# A minibinder against cytidine deaminase from Crocinitomicaceae

Target sequence: MGSNRIEIFYDSYHLDDIVEEDLRSQILSTIAFADNAYAPYSKFKVSAIIRLENGLLVKGANVENASYPVSNCAERNVLSHTTTNYPKETIASICIYADKNLKKPVPPCGLCRQTLLEIENRQDSPIKVYLVTKSKKIVEFHQAKDLLPFSFDATFLAE

Starting binder sequence: NNKNENRRLKYKLRPILRKLLRKSRKSGDEKTIKEIAELLEILHKNPNMSSKELEKIAKEVEKLEKAQ

In silico complex, binder last:
Amino acid sequence: MGSNRIEIFYDSYHLDDIVEEDLRSQILSTIAFADNAYAPYSKFKVSAIIRLENGLLVKGANVENASYPVSNCAERNVLSHTTTNYPKETIASICIYADKNLKKPVPPCGLCRQTLLEIENRQDSPIKVYLVTKSKKIVEFHQAKDLLPFSFDATFLAE
Amino acid sequence: NNKNENRRLKYKLRPILRKLLRKSRKSGDEKTIKEIAELLEILHKNPNMSSKELEKIAKEVEKLEKAQ
Repeated sequence: MGSNRIEIFYDSYHLDDIVEEDLRSQILSTIAFADNAYAPYSKFKVSAIIRLENGLLVKGANVENASYPVSNCAERNVLSHTTTNYPKETIASICIYADKNLKKPVPPCGLCRQTLLEIENRQDSPIKVYLVTKSKKIVEFHQAKDLLPFSFDATFLAE
Repeated sequence: NNKNENRRLKYKLRPILRKLLRKSRKSGDEKTIKEIAELLEILHKNPNMSSKELEKIAKEVEKLEKAQ
């Protein structure tokens, strides 16, 4: 038996490289929405905006708690809101922004990656993931499953 | 499979187009800027594009690369 390889492709570009009007608008809105975060302890403001295929935007930001395990991240807030309030709508993309000077965009945590994968599988269409830095550098994954290679999913529960 | 091959081609074409966009803006080539923007919009709005359609776009991108 030999070694094996999984390849994950993603794009990196700058906000100035974006000419797609709906994408540019979603990213700018996500950056602006970070001011709505409740992050008095870490000062680490994160926002996330889902775009549904019908064009609707669903917005959220992190809500911290003094007991850190009780905190809710921006990604989980918008994913849960979308799943319960728009259960029959298809998610086209999610944009995630962290308001901190970092060289790399903040990726979703493993819990959020698994949540994204569940929804992507349920709807049977890719969810694009845009990760945005404070310097307006963009990292794009074309589907949520690219963030969680060799993952567990519902196919392993079947007969 | 066909979906994986289409995905890989998109990953190659989009970075090339964004690099060409940056170059065309520096040179002030408004015609080429508009052509690149149209191709990026087509790729963005048509996630389920066929291999044949993607190959046609790849041909246009190659022409744009050679023109620079």

All structures and binding outcomes here come from computer prediction, and none has been measured in an experiment.

## Y11V

Compared with the starting design, does Y11V improve binding? Yes, predicted binding improves. On the binder's first helix, Y11 lies against the target's F9 and H142, while the smaller valine touches only F9. The binder's R7 gains a contact with target Q143, and its H44 with target L23, so losing the bulky ring may let the helices settle more closely. This variant becomes the parent, the best design so far and the basis for further changes.

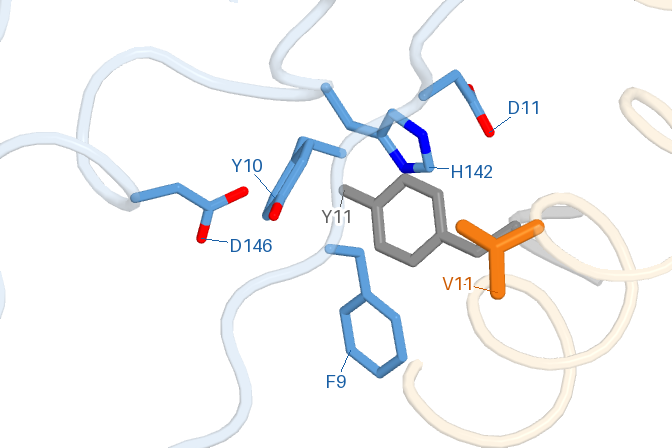
Y11V near target F9 and H142, with the old side chain in gray, the new one in orange and target residues in blue. These views use one predicted model apiece and draw its polar contacts as dashes; a bond that most other predictions lack is treated as absent in the text.

## R7Y, R8Y, R25I and A37L

Do R7Y, R8Y, R25I and A37L together reduce binding? Yes, predicted binding falls sharply, and the variant is discarded. In the parent, binder R7 and R8 form salt bridges with target D146 and E7, R25 hydrogen-bonds to the target's D16 backbone, and A37 touches target V19. The variant has no reliable placement. Losing positive charge opposite acidic residues is a plausible cause, though no single change can be blamed.

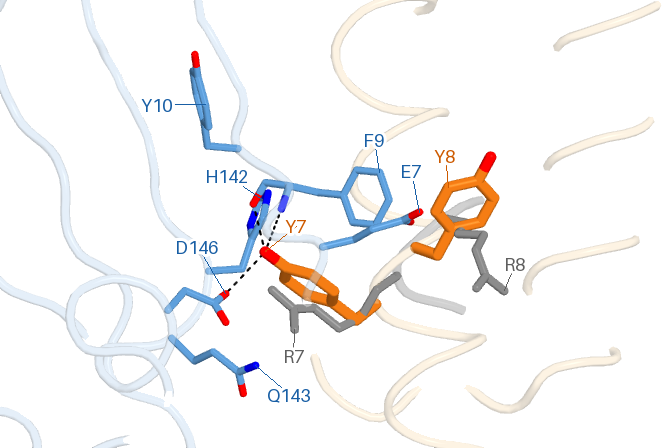
R7Y and R8Y near target E7, F9 and D146.

## R8F and R18E

Is it true that R8F with R18E impairs recognition of the target? True, predicted recognition is severely impaired, so the parent stays. Both positions are on the first helix. Phenylalanine cannot keep R8's salt bridge with target E7, and glutamate puts a negative charge where R18 meets target D17 and E20. Either could explain why the model can no longer dock the binder with confidence.

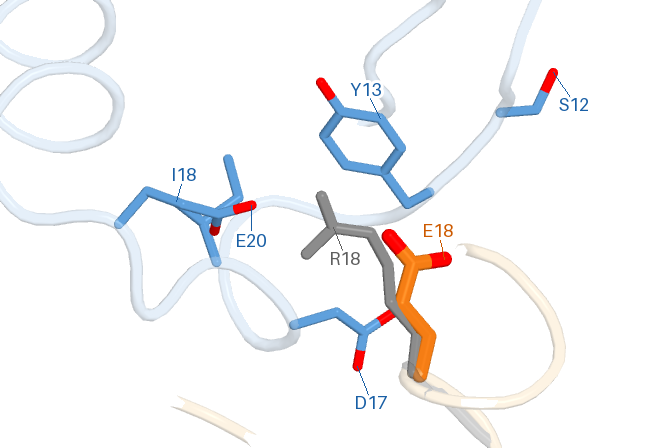
R18E near target Y13, D17 and E20, with the variant laid onto the parent's pose.

## A37E

Does A37E bind better than the parent? No, predicted binding declines steeply, and the change is rejected. A37, on the binder's second helix, rests against target V19, but with glutamate the binding position becomes uncertain. V19 sits among the target's acidic D17, E20 and E21, which probably repel the added negative charge.

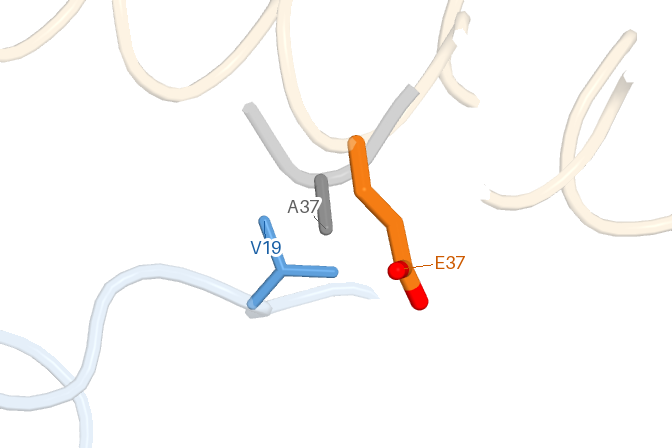
A37E beside target V19.

## A37K

Does A37K weaken binding? No, predicted binding holds about level, and the parent is retained. Lysine keeps alanine's contact with target V19. New contacts elsewhere, including binder N4 against target F9 and a hydrogen bond from binder R7 to target H142, bring no clear benefit. Since a long side chain fits here, glutamate's problem is more likely charge than size.

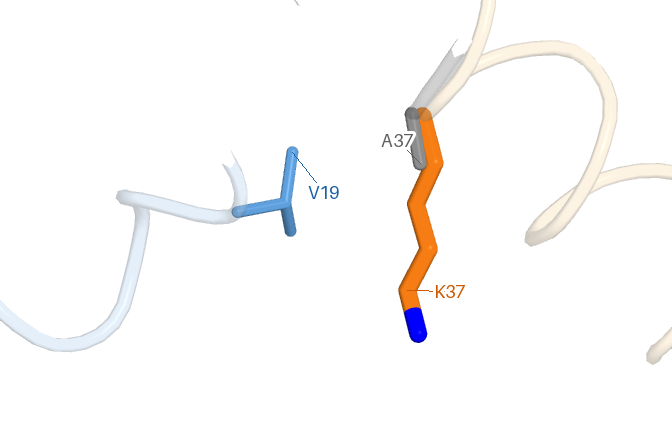
A37K beside target V19.

## L40H

Would L40H impair recognition? Yes, the prediction is far worse, and the leucine stays. L40, on the second helix, also packs against target V19, and with histidine no convincing complex emerges. A polar, rigid ring is probably a poor substitute for leucine against this nonpolar side chain.

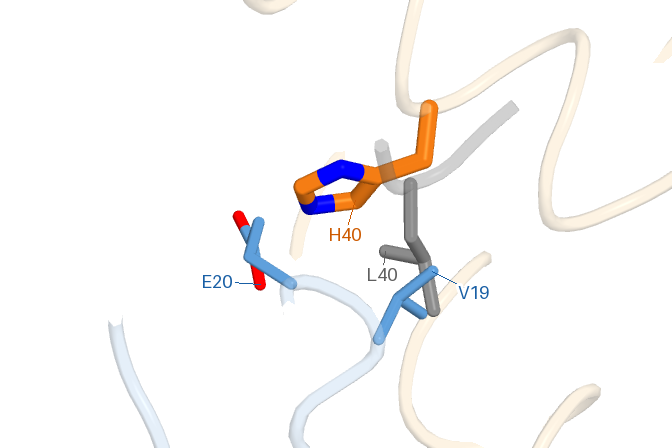
L40H near target V19 and E20.

## S24A, A37K, E41R and E62A

Do S24A, A37K, E41R and E62A improve on the parent? Yes, predicted binding improves, and all four are carried forward. Binder positions 24 and 62 have no lasting contact with the target, K37 keeps the contact with target V19, and position 41 only grazes target E20 before and after. Binder N4 gains a contact with target F9, while R18 loses its salt bridge to target E20. A more positive binder may suit this acidic surface, but the gain cannot be assigned to one change, and A37K alone makes little difference.

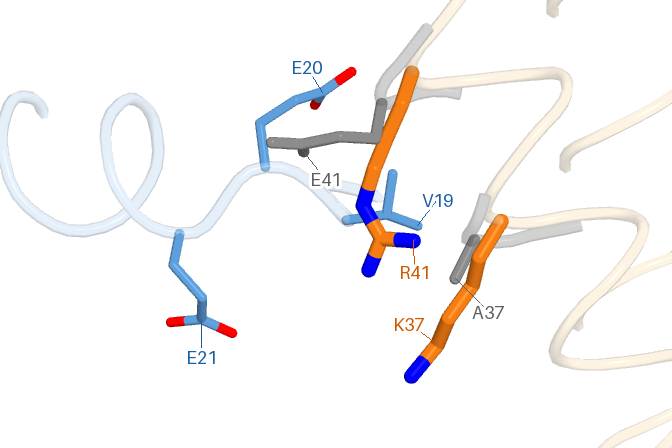
E41R and A37K near target V19, E20 and E21.

## N48F

Does N48F reduce binding? No, it increases predicted binding, and the variant becomes the parent. In the loop after the binder's second helix, N48 makes no persistent contact. Phenylalanine reaches target P126 and Q143, and the neighboring binder P47 now meets target H142. The ring appears to extend the interface by covering surface that asparagine leaves unused.

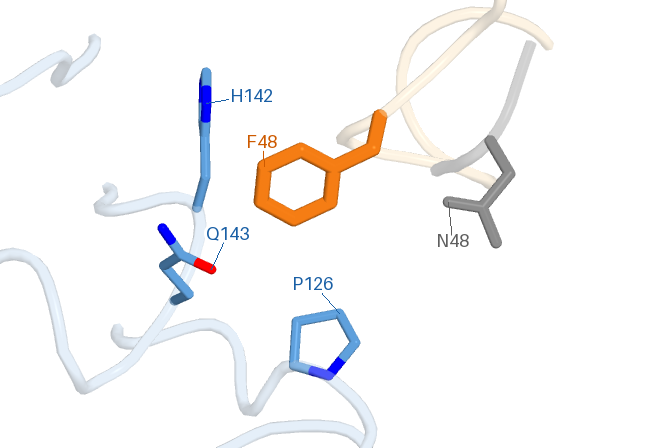
N48F near target P126, H142 and Q143.

## N4D, R7E, K37R and H44N

Is recognition impaired by N4D, R7E, K37R and H44N together? Yes, predicted recognition drops sharply, and none is kept. In the parent, binder N4 hydrogen-bonds to target E7 and R7 pairs with target D146, so these two changes set acid against acid. K37 and H44 rest on target V19 and E20, respectively. The variant finds no dependable pose. Repulsion is a likely contributor, although the four effects cannot be separated.

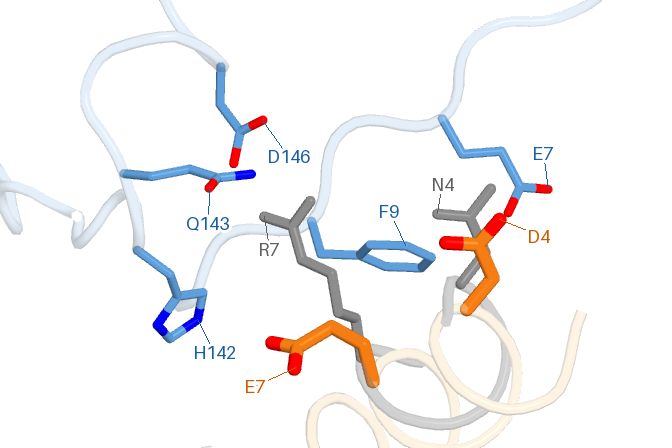
R7E and N4D near target E7, F9 and D146.

## R7N and K45R

Does the variant with R7N and K45R bind better? No, predicted binding is far weaker, and the parent stands. Binder R7 lies against target F9, hydrogen-bonds to H142 and forms a salt bridge with D146, whereas binder K45 only brushes target K128. The new complex cannot be modelled confidently. Short, neutral asparagine at position 7 is the likelier cause, though it is not tested alone.

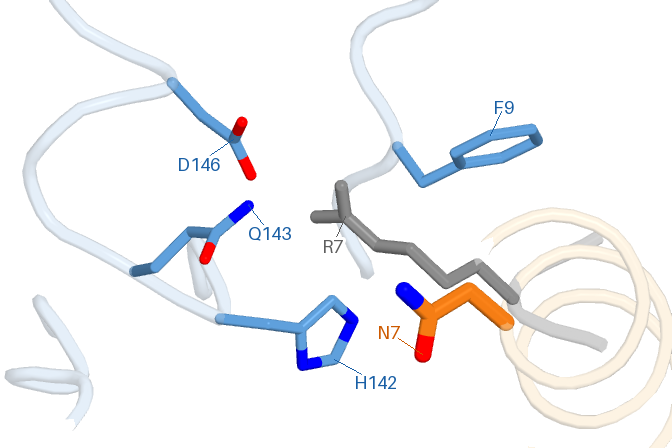
R7N near target F9, H142 and D146.

## P15A and K59R

Do P15A and K59R cost any binding? No, predicted binding rises, and both are adopted. Binder P15 skims target D11, while A15 and either residue at 59 make no steady contact. Binder R25 regains its hydrogen bond to the target's D16 backbone, but binder V11 loses its packing on target F9, and R18 its salt bridge to target D11. The contacts do not clearly explain the gain. Replacing a mid-helix proline may steady the first helix.

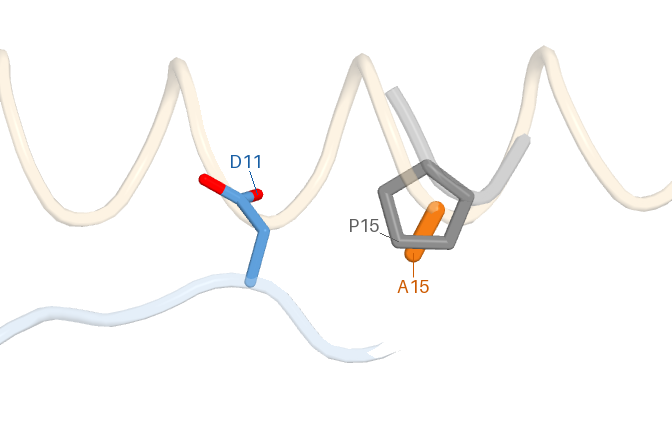
P15A near target D11.

## K52R

Would K52R harm recognition? No, predicted recognition stays about the same, and the parent is unchanged. Position 52 is on the binder's third helix, where neither side chain engages the target, and the swap preserves the charge.

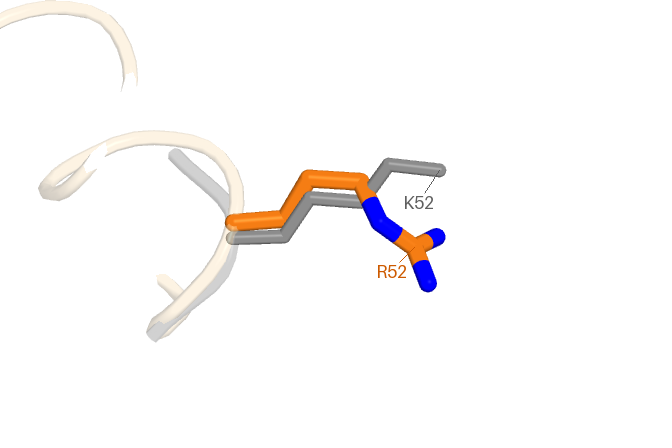
K52R, with no target residue close enough to be drawn.

## R18Q and R41E

Is binding improved by R18Q with R41E? No, predicted binding declines greatly, and both are dropped. Binder Q18 still lies against target Y13 and D17, as arginine does, and E41 packs against target E20, which R41 only grazes. Packing thus survives, but the binder loses positive charge and gains an acid beside the target's acidic loop. That probably explains the decline, though each change's share is unknown.

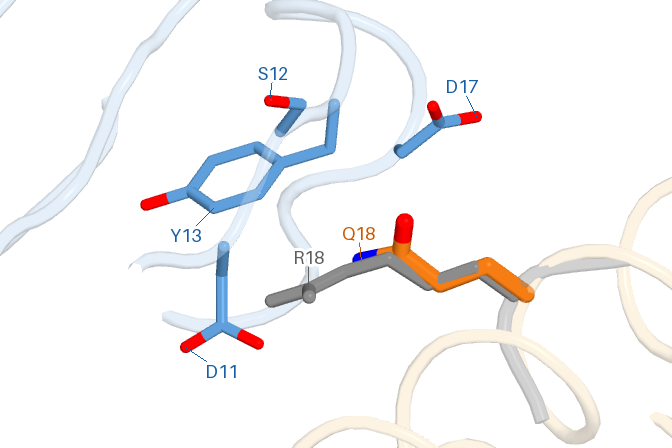
R18Q near target D11, Y13 and D17.

## R14K

Does R14K reduce binding? Yes, predicted binding is weaker, so arginine stays. At this first-helix position, both residues pack against target D11 and form salt bridges with D11 and E140. The contacts therefore do not explain the loss, although arginine's broader charged group may offer better hydrogen-bond geometry.

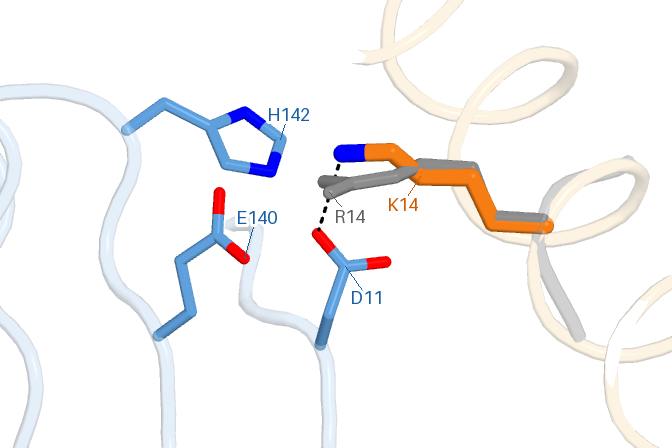
R14K near target D11, E140 and H142.

## E55D and K66R

Is it true that E55D and K66R impair recognition? No, predicted recognition is essentially steady, and the parent is kept. Both changes preserve charge on the binder's third helix, and neither position holds a contact with the target before or after.

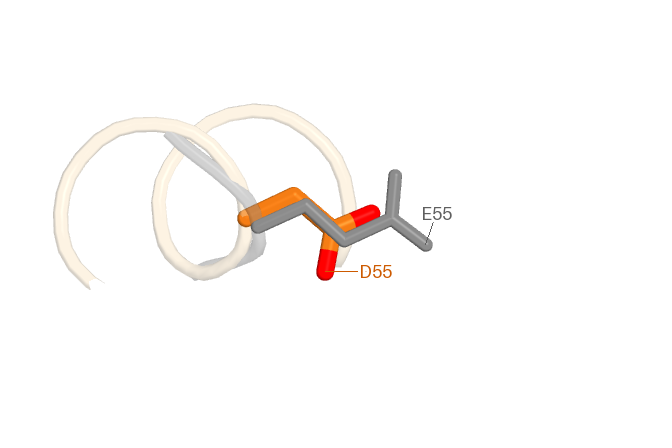
E55D, with no target residue near enough to be shown.

## R18H, K37R, L40V and P47L

Do R18H, K37R, L40V and P47L give better binding? No, predicted binding is much worse, and the variant is set aside. All four positions touch the target in the parent: binder R18 meets Y13 and D17, K37 and L40 meet V19, and P47 meets P126. The model cannot settle on a placement for the variant. Less charge at 18 and a shorter reach at 40 are possible causes, but neither is isolated.

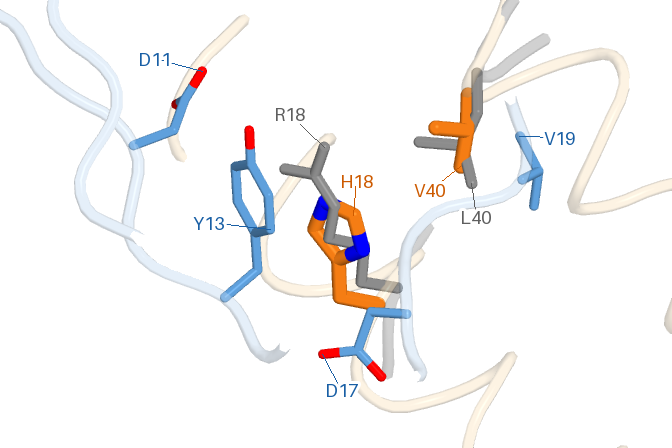
R18H and L40V near target Y13, D17 and V19.

## V11E, K37E, L40A and H44N

Do V11E, K37E, L40A and H44N weaken binding? Yes, predicted binding falls a long way, and none is carried forward. In the parent, binder V11 lightly touches target F9 and D11, K37 and L40 cover target V19, and H44 lies against target E20. The variant, whose pose is unreliable, adds acids near acidic target residues and trims the packing on V19. Glutamate at 37 is already damaging alone in an earlier parent, but the other changes may contribute.

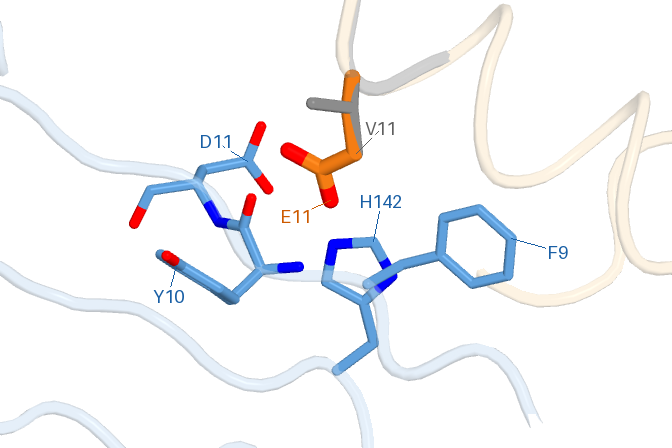
V11E near target F9, D11 and H142, with the variant superimposed on the parent's pose.

## L21F

Would L21F impair recognition? Yes, predicted recognition suffers badly, and leucine is retained. On the first helix, L21 only just reaches target D17 and V19, whereas phenylalanine packs against both. The added contact does not account for the loss. The ring may crowd the target's loop or disturb the binder's own helix packing.

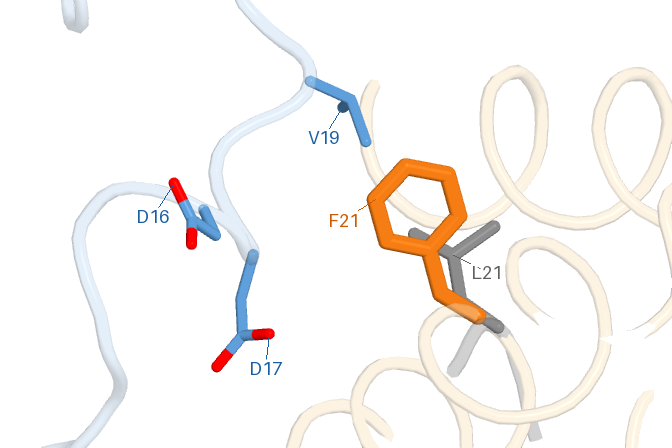
L21F near target D16, D17 and V19.

## K10G and K23R

Do K10G and K23R improve binding over the parent? Yes, predicted binding improves, and both are kept. Neither first-helix position has a stable target contact before or after. Elsewhere, binder R14 gives up its salt bridge with target E140 and gains a hydrogen bond to H142, while binder R18 recovers its salt bridge with target D11. Any benefit seems indirect and cannot be credited to either change alone.

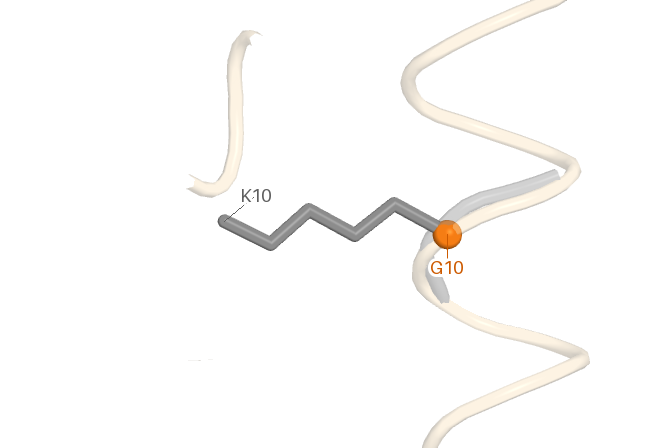
K10G, with no target residue within drawing range.

## What the target wants from a binder

The variant adding K10G and K23R is the best overall, with a confidently modelled interface and far better predicted binding than the start. It also carries Y11V, P15A, S24A, A37K, E41R, N48F, K59R and E62A.

Final binder sequence: NNKNENRRLGVKLRAILRKLLRRARKSGDEKTIKEIKELLRILHKNPFMSSKELEKIAREVAKLEKAQ

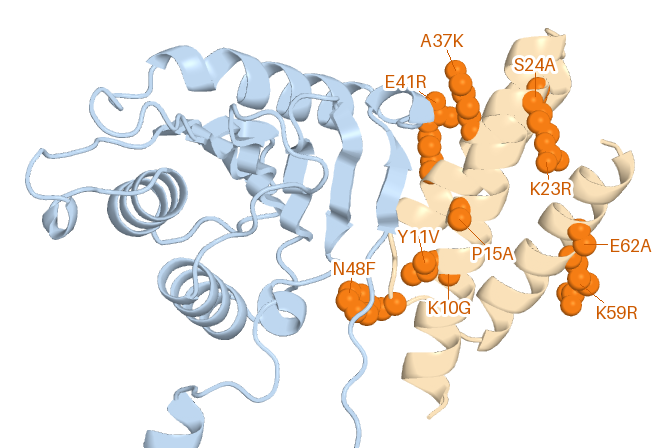
The whole final complex, with the target in pale blue, the binder in pale orange and side chains that differ from the start as orange spheres.

The predictions favor a first helix that presents arginines to the target's acids: binder R7 to D146, R8 to E7, R14 and R18 to D11, and R22 to D17, with R25 reaching the D16 backbone. At 14, arginine does better than lysine. Support for R7, R8, R18 and R25 comes from their contacts and from combined changes, while R22 is never varied.

They also favor well-fitted packing: leucine at binder position 40 and alanine or lysine at 37 against target V19, and phenylalanine at 48 against target P126, H142 and Q143. Binder N4 and H44 supply hydrogen bonds, to target E7 and to target E20, Y130 and E140, respectively. Valine is preferred to tyrosine at 11, and conservative swaps on the third helix matter little.

The predictions argue against adding acids opposite the target's acidic patches, removing the interface arginines, placing histidine at 40 or enlarging L21 to phenylalanine.